Mutating a minibinder against a MarR family regulator

The target is a MarR family transcriptional regulator from Bacillota.

Target sequence: MRCLDNSIGKWISILHRYAKCYIDRELKTYNIGSGQFIFLVLLFKKDGINQEDISKIINIDKGTTARALKKLEKEGYIKRQIDPDDKRAYKVYITEKALSIKSKIFNVLKKWTDILSSDFTEEEKELALKLLQKMSQNASNYIKKNYK

Starting minibinder sequence: SDEKVSKQDQDFMDFLSNELKKLVKIIKALRKKLKEGEGDEEDVEDDLADAEEEAGEVAWDFFGNFADQLNLNDPFLKEILKKFLKLYKKVLQ

Structure prediction before any mutation:
């Protein structure tokens, strides 16, 4: 009865669920939830990106993407403009309000890493990060090869 | 067999149950707003869709991660399963 205990996927699912709770609580005063958080992090790196490309990069369906961006726009963290070169597409831009909280957004991620690794040695933390990055690359390679 | 749910799994089951309970409260409040016409209808509908989707993900985490334990003769498991199913039934109504 230990098949799922040896599953890397079980433990990733558990950690993901706890992370969502943590992010929701840490960003509540900004009216940003875990459902919007990842979009801001992406946009700090790729401002002016097409909305459909956001959905593809994050691998979240278009309806969920649209609702998350609408909430961020309503709160003043992003603005959307029709792409002049493709009238069916929106380009998504961060605002000065979002920039004013950028350090808080990234500190949430840094603090979460510190919490998860609080009783690790430095070597254990480095190994955990290396193995997680390797798993991410393996998953990316498999998906690209087998599912287009 | 006498196999019991581990403490770590018990903690996560409790966590998921508490998250679902919070979502049920949110969903009920949003459904009331729609019935009474309170707030912007599109915004309330969007929030309701998000809350219902999140509740489904919580249920997926519960049943997907613990499928291999659901038949254990463990009083903790029997009680948390009953509580969880009762809560999720409220999401579906």
């Amino acid at each position: 009865m230990r098949c799922l205990d040896n599953s890397i996927g079980k433990w990733i699912s558990i950690l993901h669920r706890y992370a969502k709770c943590y992010i929701d609580r840490e960003l509540k005063t900004y009216n940003i939830g875990s459902g919007q958080f990842i979009f801001l992090v992406l946009l700090f790196k790729k401002d002016g990106i097409n909305q459909e490309d956001i959905s593809k990069i994050i691998n979240i369906d278009k309806g969920t993407t649209a609702r998350a961006l609408k909430k961020l726009e309503k709160e003043g963290y992003i603005k959307r403009q029709i792409d002049p070169d493709d009238k069916r597409a929106y380009k998504v831009y961060i605002t000065e309000k979002a920039l004013s909280i950028k350090s808080k957004i990234f500190n949430v991620l840094k603090k979460w890493t510190d919490i998860l690794s609080s009783d690790f040695t430095e070597e254990e933390k480095e190994l955990a990060l290396k193995l997680l990055q390797k798993m991410s690359q393996n998953a990316s390679n498999y998906i690209k090869k087998n599912y287009k | 067999s006498d196999e019991k749910v581990s403490k770590q799994d018990q903690d996560f089951m409790d966590f998921l149950s508490n998250e679902l309970k919070k979502l049920v409260k949110i969903i009920k409040a949003l459904r009331k707003k729609l019935k009474e016409g309170e707030g912007d209808e599109e915004d309330v509908e969007d929030d309701l869709a998000d809350a219902e989707e999140e509740a489904g993900e919580v249920a997926w985490d519960f049943f997907g991660n613990f499928a291999d334990q659901l038949n254990l003769n463990d009083p903790f498991l029997k009680e948390i399963l009953k509580k969880f199913l009762k809560l999720y039934k409220k999401v579906l109504q």

All structures and mutation effects here come from computation, not from laboratory measurement.

The first step applies F15T, E53P and E57D to the binder. Phe15 rests against the target's Arg17, Tyr18 and Cys21. Glu53 pairs with target Arg67 and hydrogen-bonds to Thr64, while Glu57 pairs with target Arg17 and Lys20. The modelled interface deteriorates sharply. No reliable bound arrangement emerges, so the cause is uncertain, though losing an aromatic ring and putting proline inside a helix are both plausible.

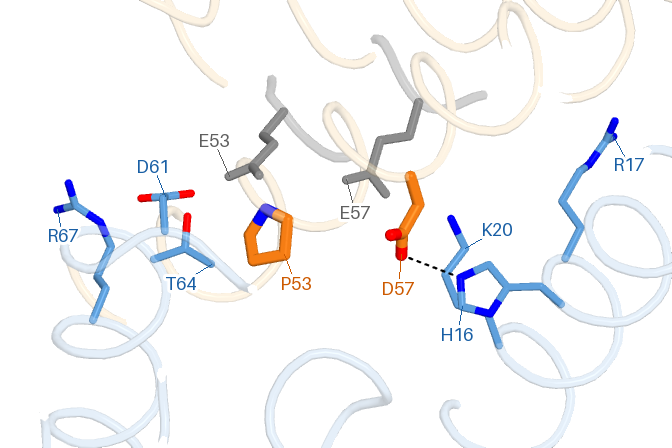
E57D and E53P near target Arg17, Lys20, Thr64 and Arg67, with old side chains gray, new ones orange and target residues blue. Each close-up shows one of several predicted models, with close polar atoms joined by dashes; the discussion ignores those that don't recur across predictions.

Again from the starting design, E45R and A49I alter helix 2. Glu45 has no stable target contact, and Ala49 lies against target Arg67. Computed binding goes up, and this variant becomes the current lead. Arg45 finds no partner, while Ile49 still meets Arg67. Isoleucine may cover more of the arginine's hydrocarbon stem, but neither mutation is tested alone.

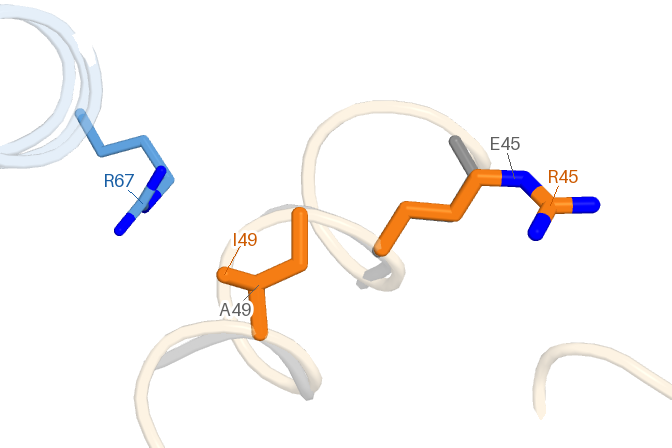
A49I and E45R, shown with target Arg67.

Next come A29K and E36K, at helix 1 positions that do not engage the target. Predicted binding is essentially unchanged, and neither is kept. The lysines also make no lasting contact, which probably explains why the added charge matters so little.

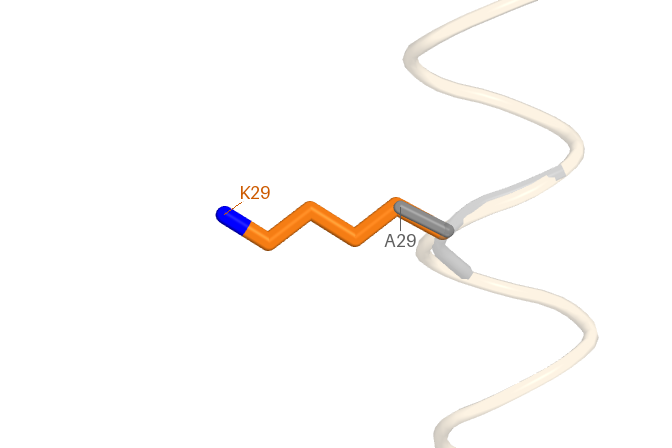
A29K, with no target residue near enough to draw.

D46Y and Q69Y introduce two tyrosines. Asp46 in helix 2 leans on target Arg67 and forms a salt bridge with Lys70, while the loop residue Gln69 touches target Arg2. This variant underperforms the current lead in silico. The tyrosines touch the same partners, but the salt bridge is gone, and binder Asp61 and Asn65 lose hydrogen bonds to target Ser13. A neutral ring seems a poor substitute for an acid beside two positive side chains.

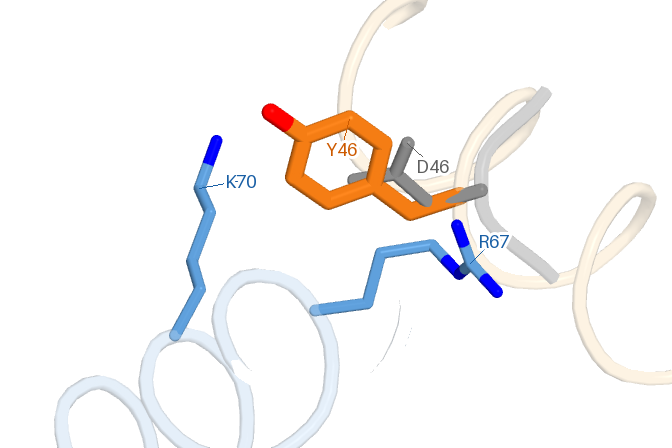
D46Y beside target Arg67 and Lys70.

V5Y and D40Q change two binder loop residues, neither in steady contact with the target. The result is a poorer predicted binder. Tyr5 and Gln40 are just as unengaged, so the contacts do not explain the decline.

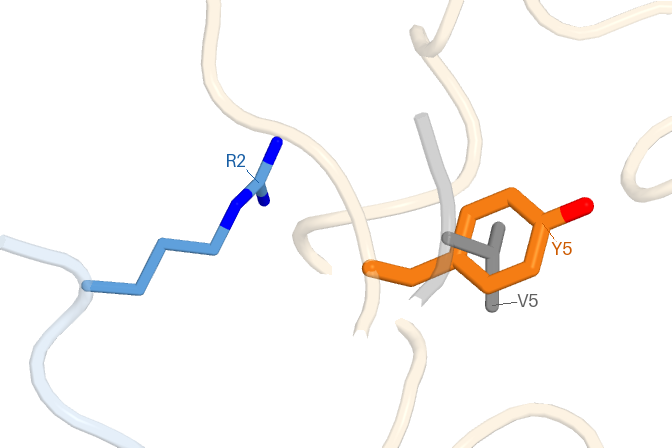
V5Y, shown with target Arg2.

In helix 2, E42Q and D47V replace acids that pair with target Lys70 and Lys71, respectively. Computed binding goes down. Gln42 only grazes Lys70, and Val47 has no steady partner. The likely cost is lost charge attraction, though this step cannot apportion it between the two sites.

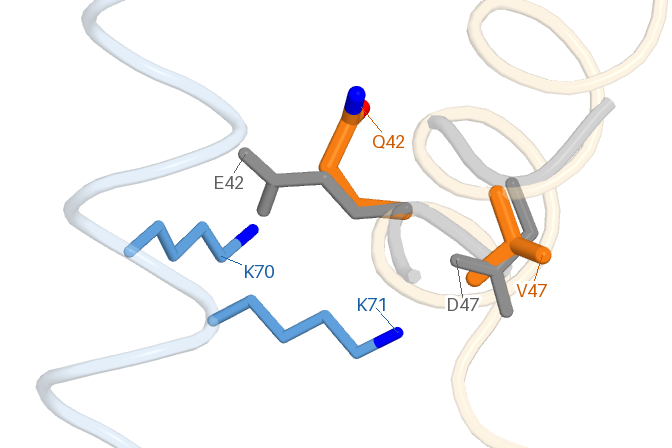
E42Q and D47V with target Lys70 and Lys71.

The next step combines E3D, E57R and Q69M. The binder's Glu3 and Gln69 both touch target Arg2, the former through a salt bridge, and Glu57 bridges target Arg17 and Lys20. In silico, the variant performs about as well as the current lead, which stays. Asp3 loses Arg2, Met69 scarcely reaches it, and Arg57 puts a positive charge near Arg17. Tolerance of this reversal suggests that Glu57's salt bridges contribute less than their appearance implies.

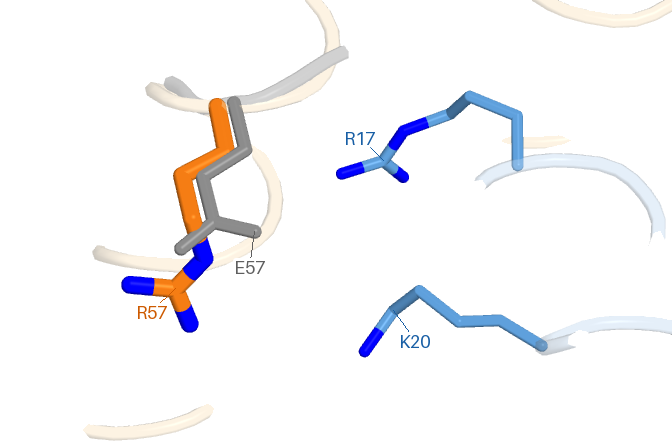
E57R near target Arg17 and Lys20.

D47F and D68E both fall in helix 2, where Asp47 pairs with target Lys71 and Asp68 touches target Arg2 and Leu4. The modelled interface deteriorates. Phe47 lies against Lys71 without a salt bridge, while Glu68 gives up Arg2 and gains a hydrogen bond to the Leu4 backbone. As with valine earlier, removing the charge at position 47 is a plausible cause.

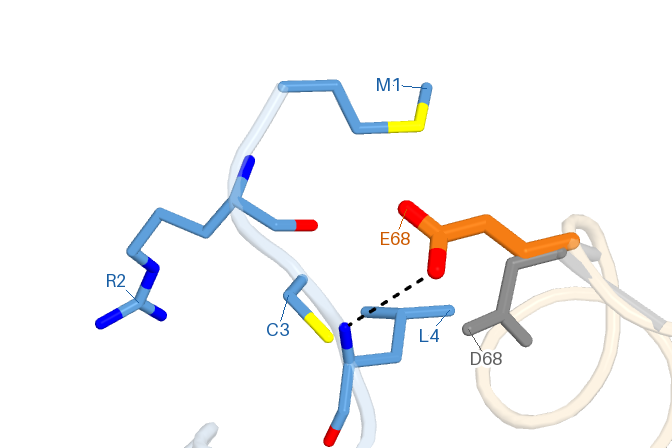
D68E beside target Met1, Arg2, Cys3 and Leu4.

E3L and E42D change the glutamates that pair with target Arg2 and Lys70, respectively. Computed binding holds roughly level, and the mutations are not carried forward. Leu3 makes no stable contact and Asp42 hardly reaches Lys70, while binder Lys4 gains a backbone hydrogen bond to target Arg2. Both salt bridges appear dispensable, which points toward Asp47 as the more important loss in the earlier E42Q and D47V pair.

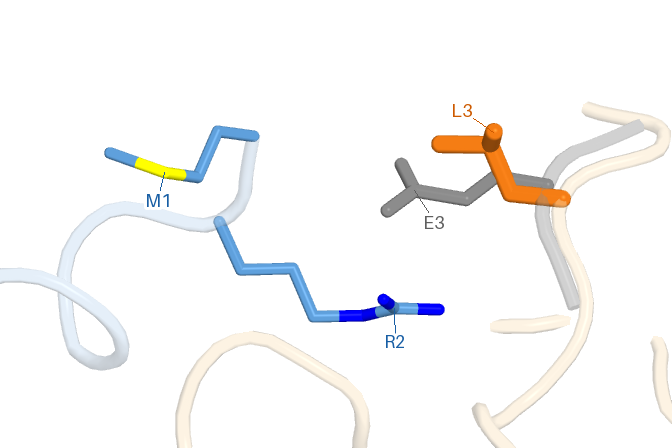
E3L near target Met1 and Arg2.

D46W is then paired with F66L. Asp46 contacts target Arg67 and Lys70, whereas Phe66, further along helix 2, only brushes target Leu4 and Lys10. The pair gives a poorer predicted binder. Trp46 touches Arg67 but loses the Lys70 salt bridge, and Leu66 is unengaged. The binder's Ile49, Asp50 and Glu53 each lose an interaction with Arg67, suggesting that the bulky ring also disturbs its neighbours' hold on that arginine.

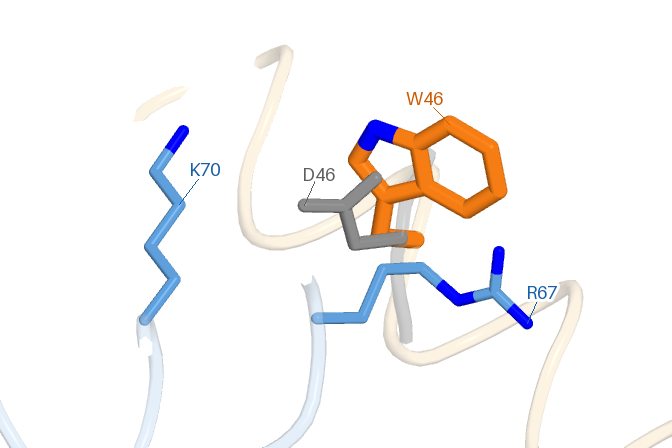
D46W with target Arg67 and Lys70.

F12Y, F15R and E57K surround target Arg17. From helix 1, Phe12 covers target Ile14, Arg17 and Tyr18, and Phe15 covers Arg17, Tyr18 and Cys21. From helix 2, Glu57 pairs with target Arg17 and Lys20. The combination underperforms in silico. Tyr12 retains its partners, Arg15 keeps only Tyr18, and Lys57 just skims Arg17, which gains a salt bridge to binder Glu19. Since a positive residue at 57 is tolerated in an earlier step, reduced packing at 15 is the likelier cause.

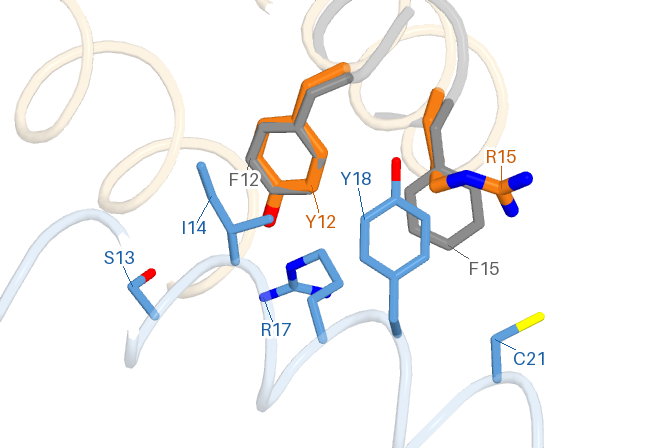
F12Y and F15R with target Ile14, Arg17, Tyr18 and Cys21.

Another step makes V5E, D50W and D61G. Val5 has no steady partner, Asp50 bridges target Arg67 and Lys71, and binder Asp61 pairs with target Arg17 and hydrogen-bonds to Ser13. Computed binding goes down steeply. Trp50 holds neither former partner, Gly61 barely reaches Ser13, and Glu5 sits near the like-charged target Asp5. Stripping salt bridges from two parts of helix 2 probably does much of the damage, and glycine may also loosen the helix.

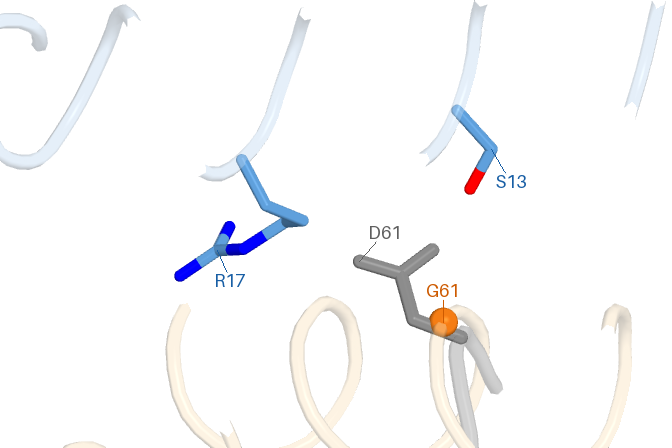
D61G near target Ser13 and Arg17.

F15Q and V58E replace the ring lying on target Arg17, Tyr18 and Cys21 and a helix 2 valine in marginal contact with Arg17. This is a far poorer predicted binder. Glu58 gains a salt bridge to Arg17, but binder Glu54 loses its own. Gln15 only grazes Arg17 and Tyr18, and binder Phe12 slips off Tyr18. The new ion pair seems merely to replace an old one while the hydrophobic packing erodes.

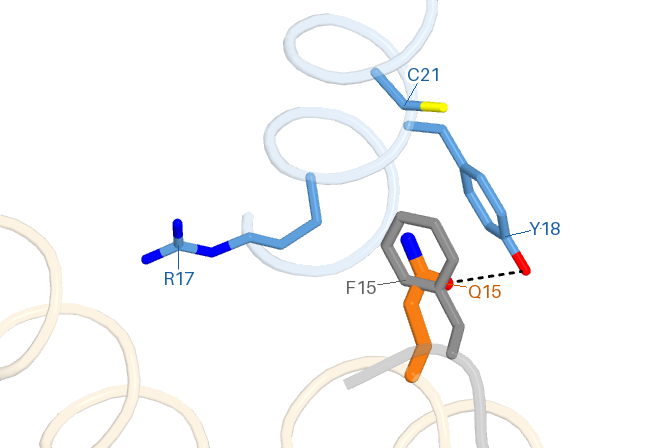
F15Q with target Arg17, Tyr18 and Cys21.

W60S, L70P and E79D sit in helix 2, the following loop and helix 3, and none of the original residues steadily touches the target. The modelled interface improves, so all three pass into the current lead. Pro70 now rests on target Arg2, while Ser60 and Asp79 remain unengaged. Binder Asp61 and Asn65 lose their hydrogen bonds to target Ser13, which therefore seem expendable. Proline may help through its contact or by stiffening the loop, but its effect is not isolated.

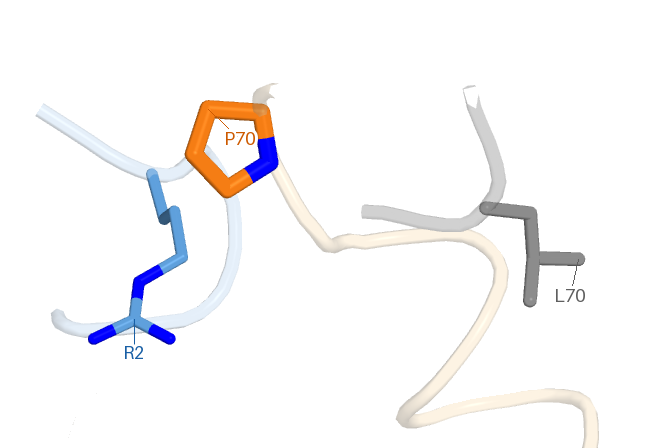
L70P near target Arg2, with the old binder laid onto the new pose.

F12W and D47W put tryptophans in place of the ring on target Ile14, Arg17 and Tyr18 and the acid paired with target Lys71. Relative to the current lead, computed binding goes down. Trp12 keeps the same partners, but Trp47 makes only glancing contact with Lys71. This again fits a need for negative charge at 47, although a cost from the larger ring at 12 cannot be excluded.

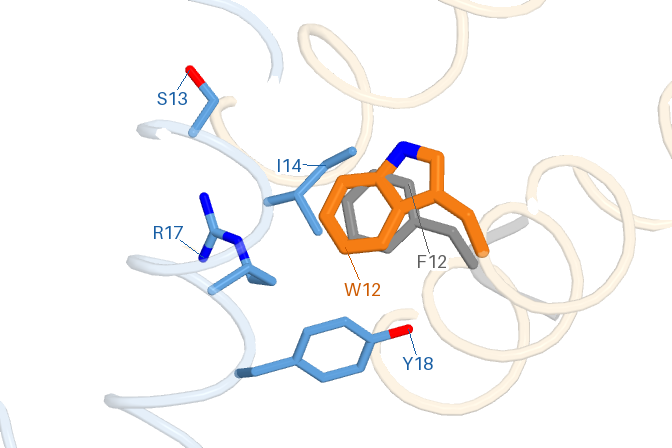
F12W among target Ser13, Ile14, Arg17 and Tyr18.

In helix 1, Q8L and L16T change residues that lie against target Trp11 and Arg17, respectively. The variant outperforms the current lead in silico and takes its place. Leu8 stays on Trp11, while Thr16 largely withdraws from Arg17. A nonpolar leucine plausibly suits the indole ring better than glutamine does, though the smaller residue at 16 could also contribute.

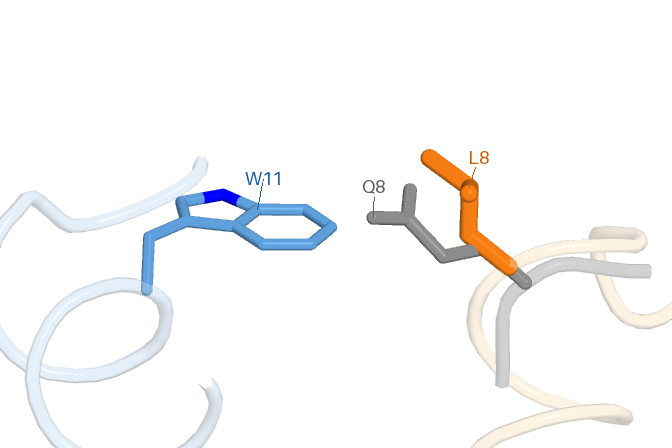
Q8L beside target Trp11.

E3Y and F12L follow. Glu3 by now only brushes target Arg2, while Phe12 still covers target Ile14, Arg17 and Tyr18. The modelled interface deteriorates greatly. Tyr3 has no stable contact, and Leu12 keeps Ile14 and Tyr18 but loses Arg17. Other variants at position 3 change little, so the likelier explanation is that leucine cannot match the broad aromatic face at 12.

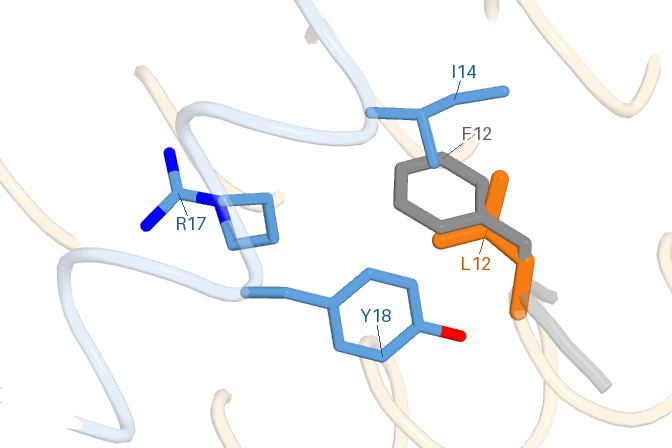
F12L with target Ile14, Arg17 and Tyr18.

I49W, D50L and E54D alter the middle of helix 2. Ile49 lies on target Arg67, Asp50 bridges target Arg67 and Lys71, and Glu54 bridges target Arg17 and Lys20. The outcome is a poorer predicted binder. Trp49 touches target Thr64 and Arg67, Leu50 meets Arg67 without any salt bridge, and the shorter Asp54 keeps only Arg17. Arg67 also trades its pairing with binder Glu53 for one with Asp46. The lost ion pairs probably outweigh the added packing.

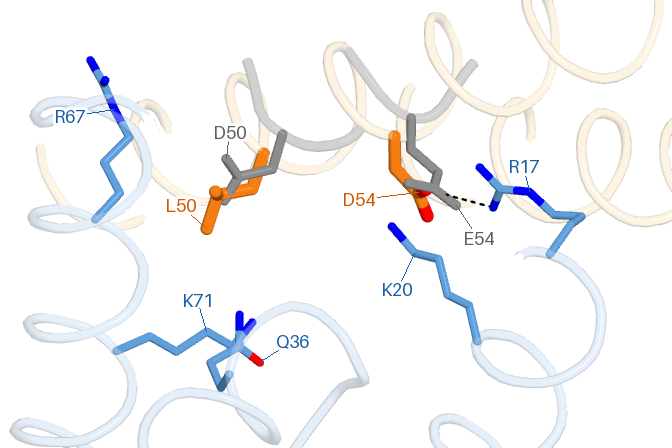
D50L and E54D with target Arg17, Lys20, Arg67 and Lys71.

The best design overall carries Q8L, L16T, E45R, A49I, W60S, L70P and E79D. It is a far better predicted binder than the starting design, and its interface is modelled with confidence.

Final sequence: SDEKVSKLDQDFMDFTSNELKKLVKIIKALRKKLKEGEGDEEDVRDDLIDAEEEAGEVASDFFGNFADQPNLNDPFLKDILKKFLKLYKKVLQ

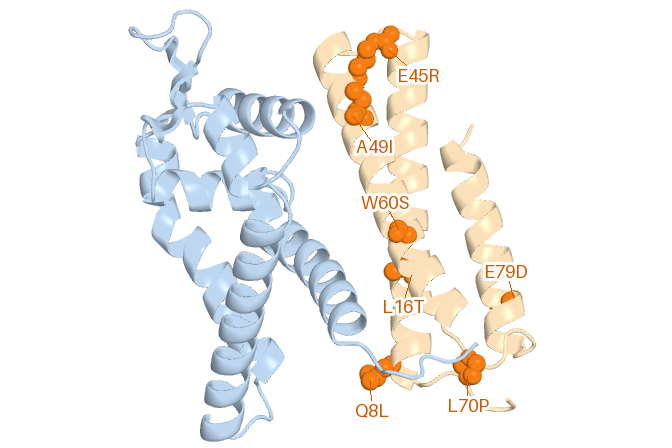
The whole final complex, with the target pale blue, the binder pale orange and side chains that differ from the start as orange spheres.

Against this target, the predictions favor a hydrophobic patch on binder helix 1. Phe12 and Phe15 cover the target's Ile14, Arg17, Tyr18 and Cys21, and Leu8 extends the patch to target Trp11. Every variant that replaces either phenylalanine underperforms in silico, although each also carries other mutations.

On helix 2, the predictions favor acids facing the target's arginines and lysines. The best supported are Asp46, Asp47 and Asp50, opposite target Lys70, Lys71 and Arg67, with Ile49 supplying nonpolar contact alongside. The binder's Glu53, Glu54 and Asp61 also appear worth keeping, on thinner evidence, whereas positions 3, 42 and 57 seem more forgiving. The changes to avoid, by these predictions, are smaller or polar replacements for the two phenylalanines, hydrophobic or aromatic residues in place of the central aspartates, and probably proline or glycine on the binding face of helix 2.